User: A tyrosine sits between two glutamates along one helix of this target, a transcriptional regulator from Actinomycetes, possibly just one domain of it. How does a nanobody against it fare as it is edited?

Target sequence: MAADEPRPAPPGAGYAANRPYFVADTLDDLHGPTSGVVHLDARLDWSGEPVYDLDDPIELAYLYEVVLREGSRHEEFARWLDRPTLIRLWPTLFLPARVRALWERTFPVLAHEAPRTAAAG

Starting nanobody: EVQLVESGGGLVQPGGSLRLSCVGSGRISDYAVTGWYRQAPGQEPEFLARIFQSGRTNYADSVKGRFTISRDLAKSTVYLQMDYLKPEDTAVYYCNAYLLGRGGDAWGQGTQVTVSS

The predicted pose of the binder on its target:
């Protein structure tokens, strides 16, 4: 293997990562839920309707990663993401490089507000 | 690197059952999420089920009530019990594991499930 891929090529989902990614129009509209149990919109997870417990930090981070990867419209980002929460989580989220670059280029606060080094709090 | 190995696929009659297994190279409790997807020829991958580190589960509507995800932490294994199988369940089934902060998903090699009379 010449240039090693960071992981095995998934069965279409990973190669579908060439698909377009989108960004919110503004962070000021992001007033999504920050706690409790939510039911993610079928538009974001067509194959299922997952229930997320936002009081669990793992589920909260996972939801943010799903919405950032799968969202295609400002209204979807605004419905599910909360601005202060997004800024706080941003340095720890695992996102495709294209998603991270797009959002940081559009909203420089995401690149500047979070510590980059000691990840554990 | 996390490695996942699926097993348990095969040929089964409509109405039958299968149990898929996915063994991870690390402790399954270290994964934020593990889950199952499937892909039929010429179609996009379809989410089926996931289990979070806490033990909470989510299911796709298409399989809710027929498929059950579970895990055995001692064996580092995630299972997909599939009941009342239909021809449209024919696909390659993949397990997936996700570690927060680690660079994304790991995928198994896939196991074929064929539902045919």
């Amino acid at each position: 293997m010449a240039a090693d891929e960071p992981r095995p090529a998934p069965p279409g989902a990973g190669y579908a990562a060439n698909r377009p990614y989108f960004v919110a129009d503004t962070l000021d509209d992001l007033h999504g839920p920050t706690s409790g149990v939510v039911h993610l919109d079928a538009r974001l997870d067509w194959s299922g309707e997952p229930v997320y417990d936002l009081d669990d930090p793992i589920e909260l981070a996972y939801l943010y990663e799903v919405v950032l990867r799968e969202g295609s419209r400002h209204e979807e980002f605004a419905r599910w993401l909360d601005r202060p929460t997004l800024i706080r989580l941003w340095p720890t989220l695992f996102l495709p490089a294209r998603v991270r670059a797009l959002w940081e280029r559009t909203f420089p606060v995401l690149a500047h507000e979070a510590p980059r080094t000691a990840a554990a709090g | 690197e996390v490695q996942l190995v699926e097993s348990g696929g095969g040929l089964v009659q409509p109405g039958g059952s299968l149990r898929l297994s996915c063994v991870g190279s690390g402790r399954i409790s270290d994964y934020a999420v593990t889950g199952w997807y499937r892909q039929a020829p010429g179609q996009e991958p379809e989410f089926l089920a996931r289990i979070f580190q806490s033990g909470r589960t989510n299911y796709a509507d298409s399989v809710k009530g027929r498929f059950t995800i579970s895990r055995d932490l001692a064996k580092s294994t995630v299972y997909l019990q599939m009941d009342y199988l239909k021809p449209e369940d024919t696909a390659v089934y993949y397990c997936n594991a996700y570690l927060l902060g680690r660079g994304g998903d790991a995928w198994g090699q896939g196991t074929q499930v064929t539902v045919s009379s």

Advisor: It starts without a reliable predicted pose. All structures and binding effects here are computed, and only experiments could confirm them. Each step is compared with the parent sequence, the best design so far. Residues are numbered sequentially along each chain, not by an antibody scheme.

User: What about R to K at position 56 in the binder's CDR2 loop, with G to A at position 104 in CDR3?

Advisor: The pair ranks lower. Lysine keeps the positive charge and alanine adds a methyl group, but neither design docks reliably, so contacts cannot explain the drop.

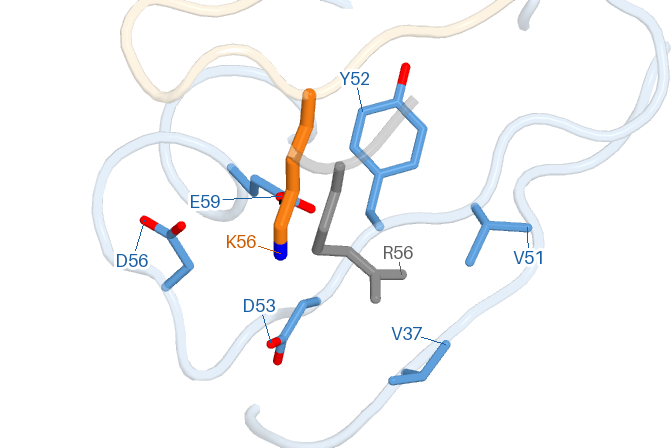
R to K at position 56 near target V51, D53 and E59, with the old side chain gray, the new one orange and target residues blue. Dashes in these pictures mark polar contacts in a single prediction; the discussion ignores those that don't recur across predictions.

User: And Y to L at position 98 with L to F at position 100, both in CDR3?

Advisor: This is a poorer predicted binder. One aromatic ring goes and another arrives, still with no settled pose to interpret. The starting sequence remains the parent.

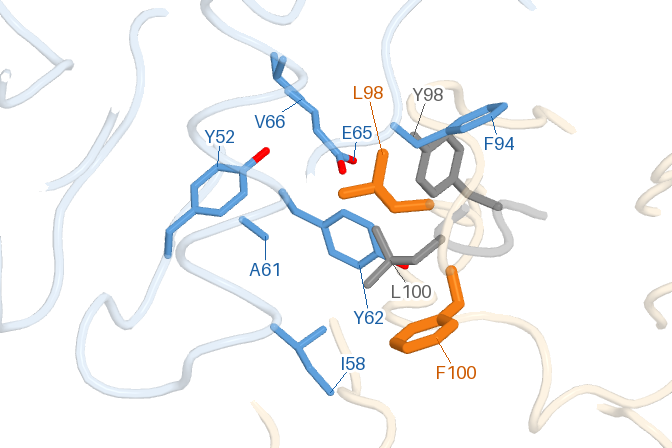
Y to L at position 98 and L to F at position 100, with target I58, Y62, E65 and F94.

User: What does F to W at position 52, in CDR2, do?

Advisor: Predicted affinity increases sharply, and the edit is carried forward. A well-defined pose appears, with binder W52 resting against target Y52, I58, E59 and Y62. Tryptophan's double ring probably covers this largely aromatic and hydrophobic patch more fully than phenylalanine can.

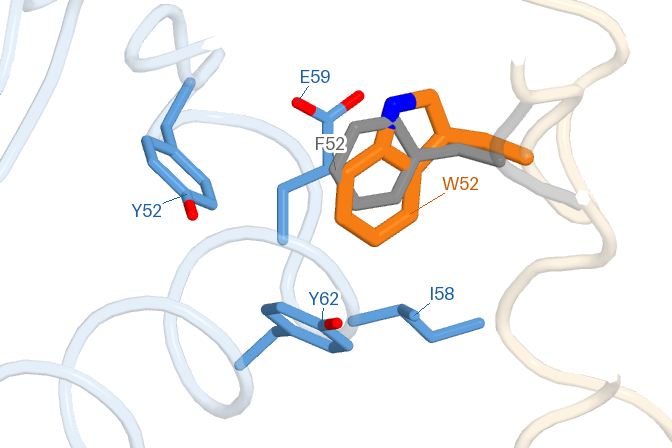
F to W at position 52, with target Y52, I58, E59 and Y62.

User: Also in CDR2, how about R to F at position 50 and N to W at position 58?

Advisor: Computed binding goes far down. In the parent sequence, binder R50 hydrogen-bonds to the backbone of target E49 and V51, and binder N58 lies against E49. The variant has no dependable pose. Phenylalanine cannot donate those bonds and tryptophan may crowd the area, so either could be responsible.

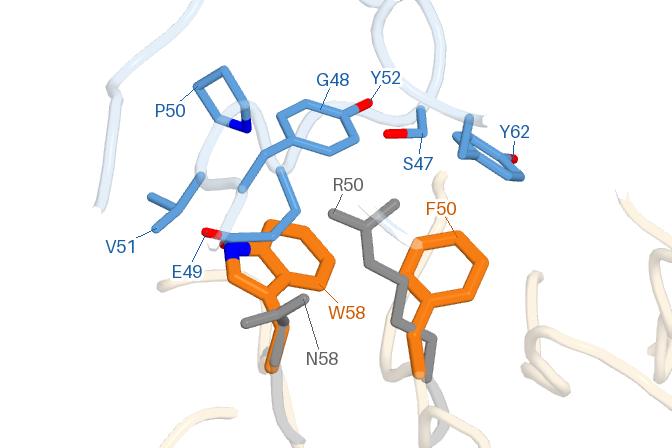
R to F at position 50 and N to W at position 58, laid onto the parent's pose near target E49, V51 and Y52.

User: What if W to Y at position 52 comes with Y to W at position 98?

Advisor: That ranks far lower, and the docking becomes uncertain. The parent's Y98 touches target R7, Y62, E65 and F94, hydrogen-bonding to E65. Swapping the rings alters that contact and shrinks the side chain at binder position 52, and the effects cannot be separated.

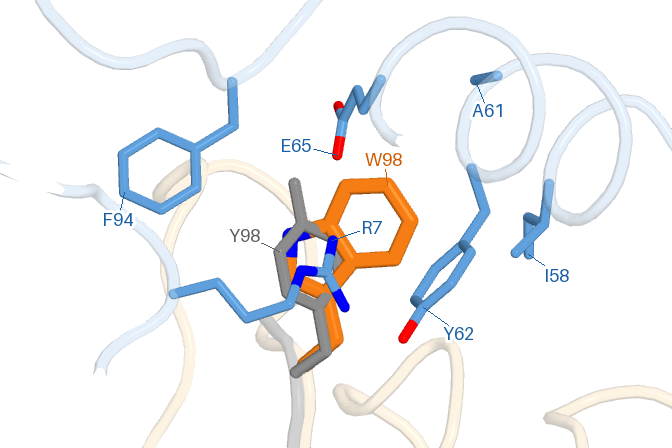
Y to W at position 98, laid onto the parent's pose near target R7, Y62, E65 and F94.

User: Take R to A at position 50 with R to K at position 56.

Advisor: The result is far inferior by the score, with no trustworthy pose. Alanine cannot make binder R50's bonds to the target backbone. Binder R56 forms a salt bridge with target E59, which lysine might preserve, though its smaller charged group offers fewer hydrogen bonds than arginine's.

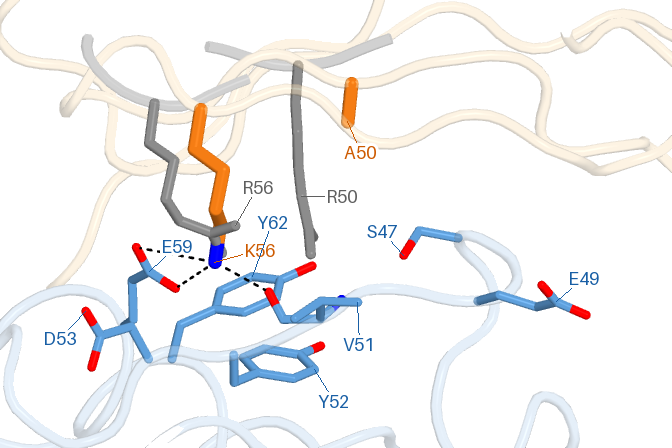
R to A at position 50 and R to K at position 56, with target E49, V51 and E59.

User: How does W to Q at position 52 fare alongside R to E at position 102, in CDR3?

Advisor: Predicted affinity decreases steeply, and the pose is no longer secure. Binder R102 only grazes target F94, whereas W52 covers a broad patch. Losing the ring seems the likelier cause, although the charge reversal could contribute.

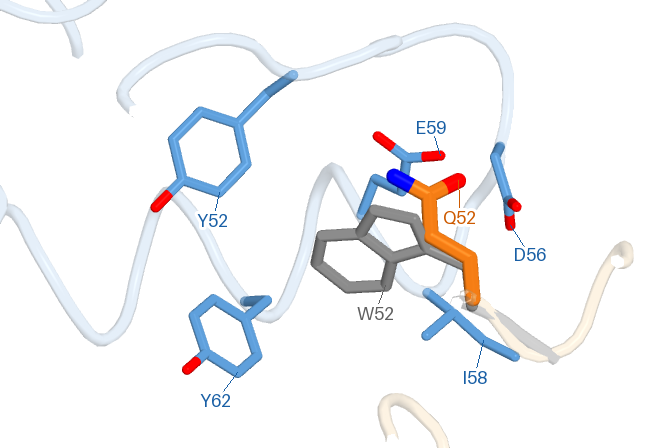
W to Q at position 52, laid onto the parent's pose near target Y52, I58, E59 and Y62.

User: And R to H at position 56 with N to W at position 58?

Advisor: This is a much poorer predicted binder, again without a settled pose. Histidine is shorter than arginine and mostly neutral, an unlikely partner for a salt bridge with target E59. The bulky tryptophan, replacing an asparagine beside target E49, may also interfere.

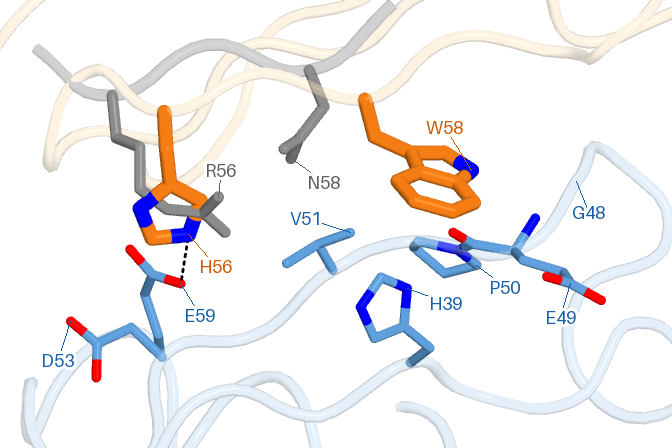
R to H at position 56 and N to W at position 58, with target E49, V51 and E59.

User: Suppose W to Y at position 52 is paired with Y to M at position 98.

Advisor: Computed binding goes down heavily, and no reliable pose remains. Methionine lacks the hydroxyl that bonds to target E65. Both variants with tyrosine at binder position 52 lose the pose, hinting that a single ring is too small there, but neither isolates that edit.

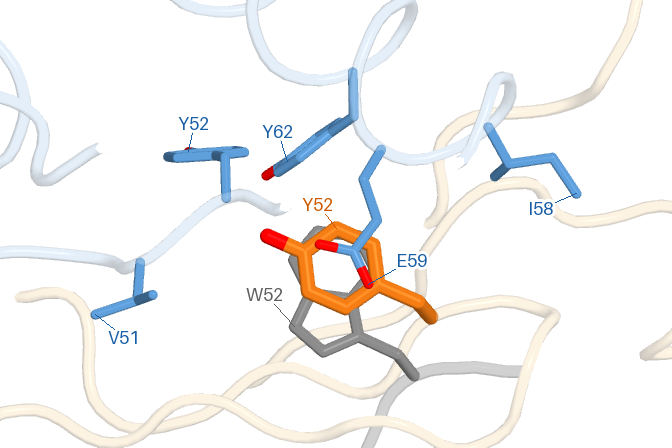
W to Y at position 52, with target Y52, I58, E59 and Y62.

User: What about Y to D at position 98 alone?

Advisor: It ranks about level, and the parent sequence stays. Aspartate still touches target Y62 but trades the hydrogen bond to E65 for a close like charge. Binder R50 and N58 also lose their contacts with target E49. The contacts don't explain why this costs so little. The tolerance does suggest that position 52 matters more in the paired edits.

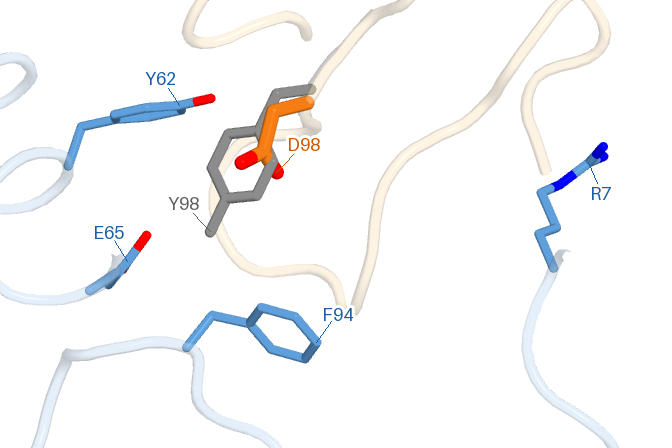
Y to D at position 98, with target R7, Y62, E65 and F94.

User: And W to N at position 52 alone?

Advisor: Predicted affinity decreases greatly, and the model cannot place the binder with confidence. This isolates the position: small, polar asparagine presumably cannot replace tryptophan's broad face against target Y52, I58, E59 and Y62.

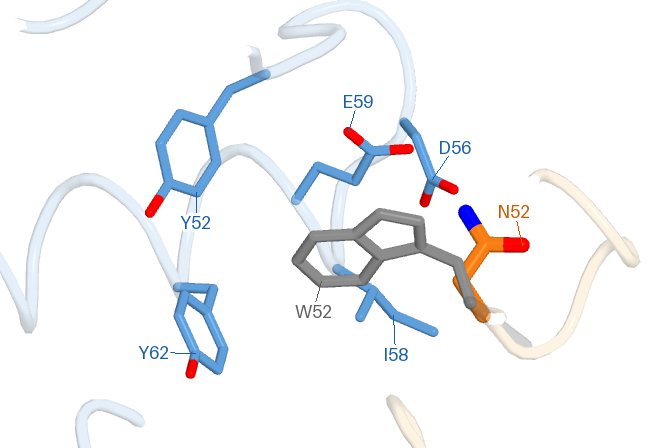
W to N at position 52, laid onto the parent's pose near target Y52, I58, E59 and Y62.

User: What happens with I to L at position 28, in CDR1, and D to Y at position 105, in CDR3?

Advisor: The variant is superior by the score, and both edits join the parent sequence. Binder D105 has a salt bridge with target R7. Tyrosine gives that up but lies against target P6, R7, P8 and Y62, hydrogen-bonding to Y62 and R69. Binder W107 gains bonds to the backbone of target R7 and A9, while binder N58 and Y98 lose contact with target E49 and F94, respectively.

Rings stack well on prolines, so the tyrosine plausibly ties the target's N-terminal loop to its helical surface. Binder position 28 makes no steady contact either way, though its share is untested.

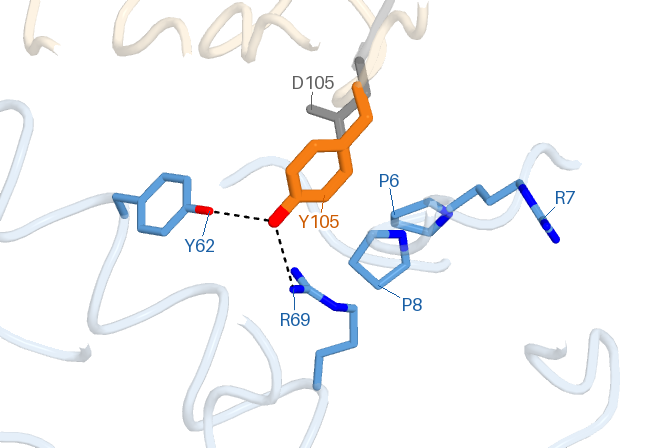
D to Y at position 105, with target P6, R7, P8, Y62 and R69.

User: Within CDR3, what about G to I at position 103 and Y to R at position 105?

Advisor: Together they rank far lower. Isoleucine presses on target F94, which glycine only brushes. Arginine keeps a hydrogen bond to target Y62 but loses the tyrosine's packing and its bond to R69. The pose shifts, and binder P45 leaves target P10, A13 and W46 for P11. Losing the ring or stiffening the loop could each explain this.

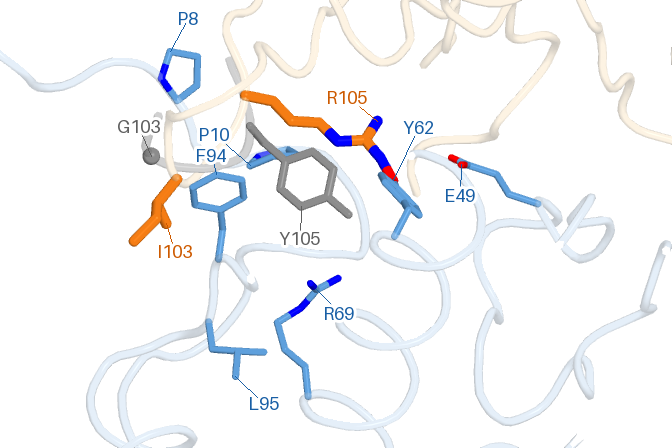
G to I at position 103 and Y to R at position 105, with target P8, Y62, R69 and F94.

User: How about N to D at position 58 with R to P at position 102?

Advisor: Computed binding goes up, so both edits are kept. Neither makes much contact: binder D58 skims target V51, as the asparagine does, and binder P102 newly skims target F94. Binder R56 gains a bond to the V51 backbone while packing less on E59, binder Y98 packs less on target E65, and binder D61 no longer sits close to the like charge of target E49. The benefit may be indirect, perhaps through proline restraining CDR3, but neither edit can be credited alone.

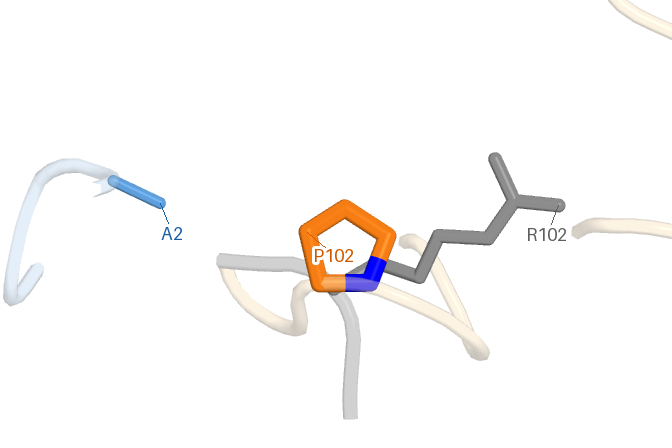
R to P at position 102, with target A2.

User: What do Y to W at position 98 and G to F at position 104 do?

Advisor: They make a far poorer predicted binder. Tryptophan keeps the packing on target Y62 and the bond to E65, while phenylalanine finds no steady partner where glycine brushes target F94. Binder R50 loses its packing on target Y52, and binder Y94 on target P10. These changes hardly explain so large a fall, though the loop may need glycine's flexibility.

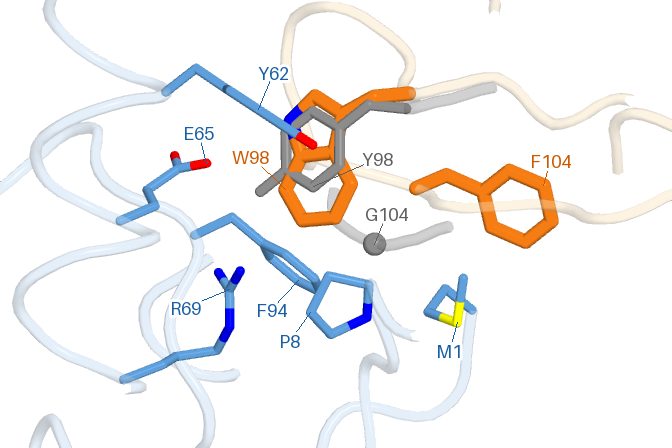
Y to W at position 98 and G to F at position 104, with target Y62, E65 and F94.

User: And Y to W at position 105 alone?

Advisor: Predicted affinity decreases. Tryptophan still touches target Y62 but loses the hydrogen bond to it and the packing on R7 and P8. The pose moves, taking binder P45 and Y94 off target P10 and breaking binder W107's bond to the A9 backbone. Tyrosine's size and hydroxyl apparently suit this spot better than a larger ring.

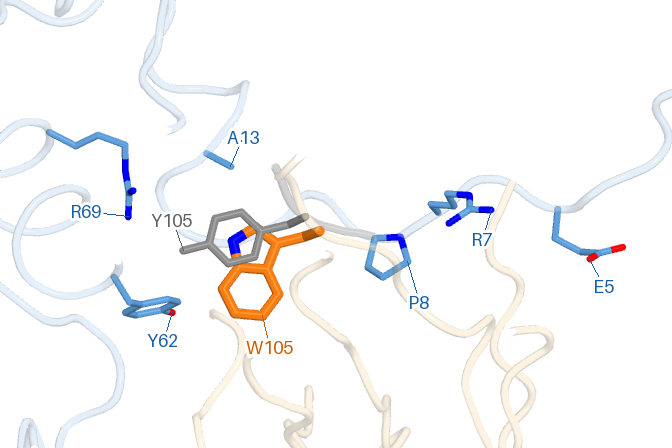
Y to W at position 105, with target R7, P8, Y62 and R69.

User: What about R to K at position 56 with Y to T at position 105?

Advisor: That is far inferior by the score, and the pose becomes unreliable. The parent's R56 bonds to the target V51 backbone, lies against D53 and pairs with E59, a combination lysine may struggle to match. Threonine keeps a hydroxyl but is probably too short to span target R7, P8 and Y62. Either loss could matter.

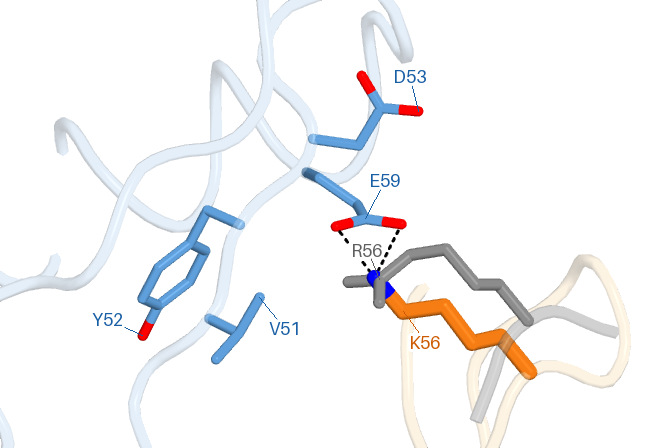
R to K at position 56, with target V51, Y52, D53 and E59.

User: Which design comes out best overall?

Advisor: The one carrying I to L at position 28, F to W at position 52, N to D at position 58, R to P at position 102 and D to Y at position 105. It ranks far higher than the start and has a confidently predicted interface.

Final nanobody: EVQLVESGGGLVQPGGSLRLSCVGSGRLSDYAVTGWYRQAPGQEPEFLARIWQSGRTDYADSVKGRFTISRDLAKSTVYLQMDYLKPEDTAVYYCNAYLLGPGGYAWGQGTQVTVSS

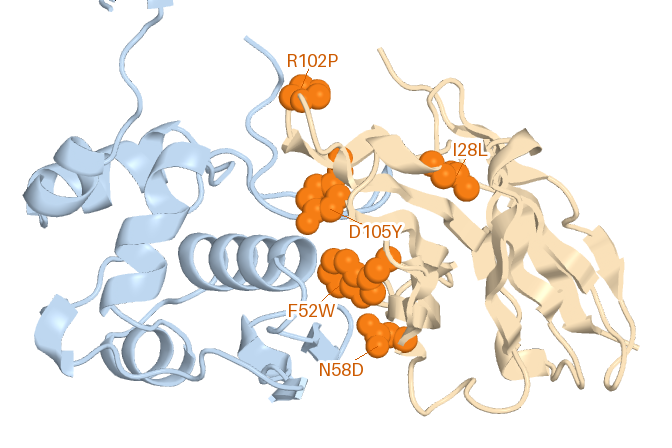
The whole final complex, with the target pale blue, the binder pale orange and side chains that differ from the start as orange spheres.

User: So what does this target want from a binder?

Advisor: The predictions most clearly favor tryptophan at binder position 52, covering target Y52, I58, E59 and Y62. They also favor tyrosine at position 105, bridging target R7 and P8 to Y62. Arginines at binder positions 50 and 56 suit the exposed backbone of target V51 and, for R56, the acidic E59, although they are only ever changed in paired edits.

Around these, binder V33 and Y98 touch target Y62, and binder Q53 and L100 touch target I58. The framework contributes too: binder Y37, P45, Y94 and W107 supply rings against target W46 and the proline-rich N-terminal loop.

The predictions argue against smaller side chains at binder position 52 and against even a larger aromatic at 105. Less certainly, they disfavor replacing either arginine, putting tryptophan at 58, or adding bulk at glycines 103 and 104. Position 98 tolerates aspartate despite losing its hydrogen bond, so a visible contact is not always a necessary one.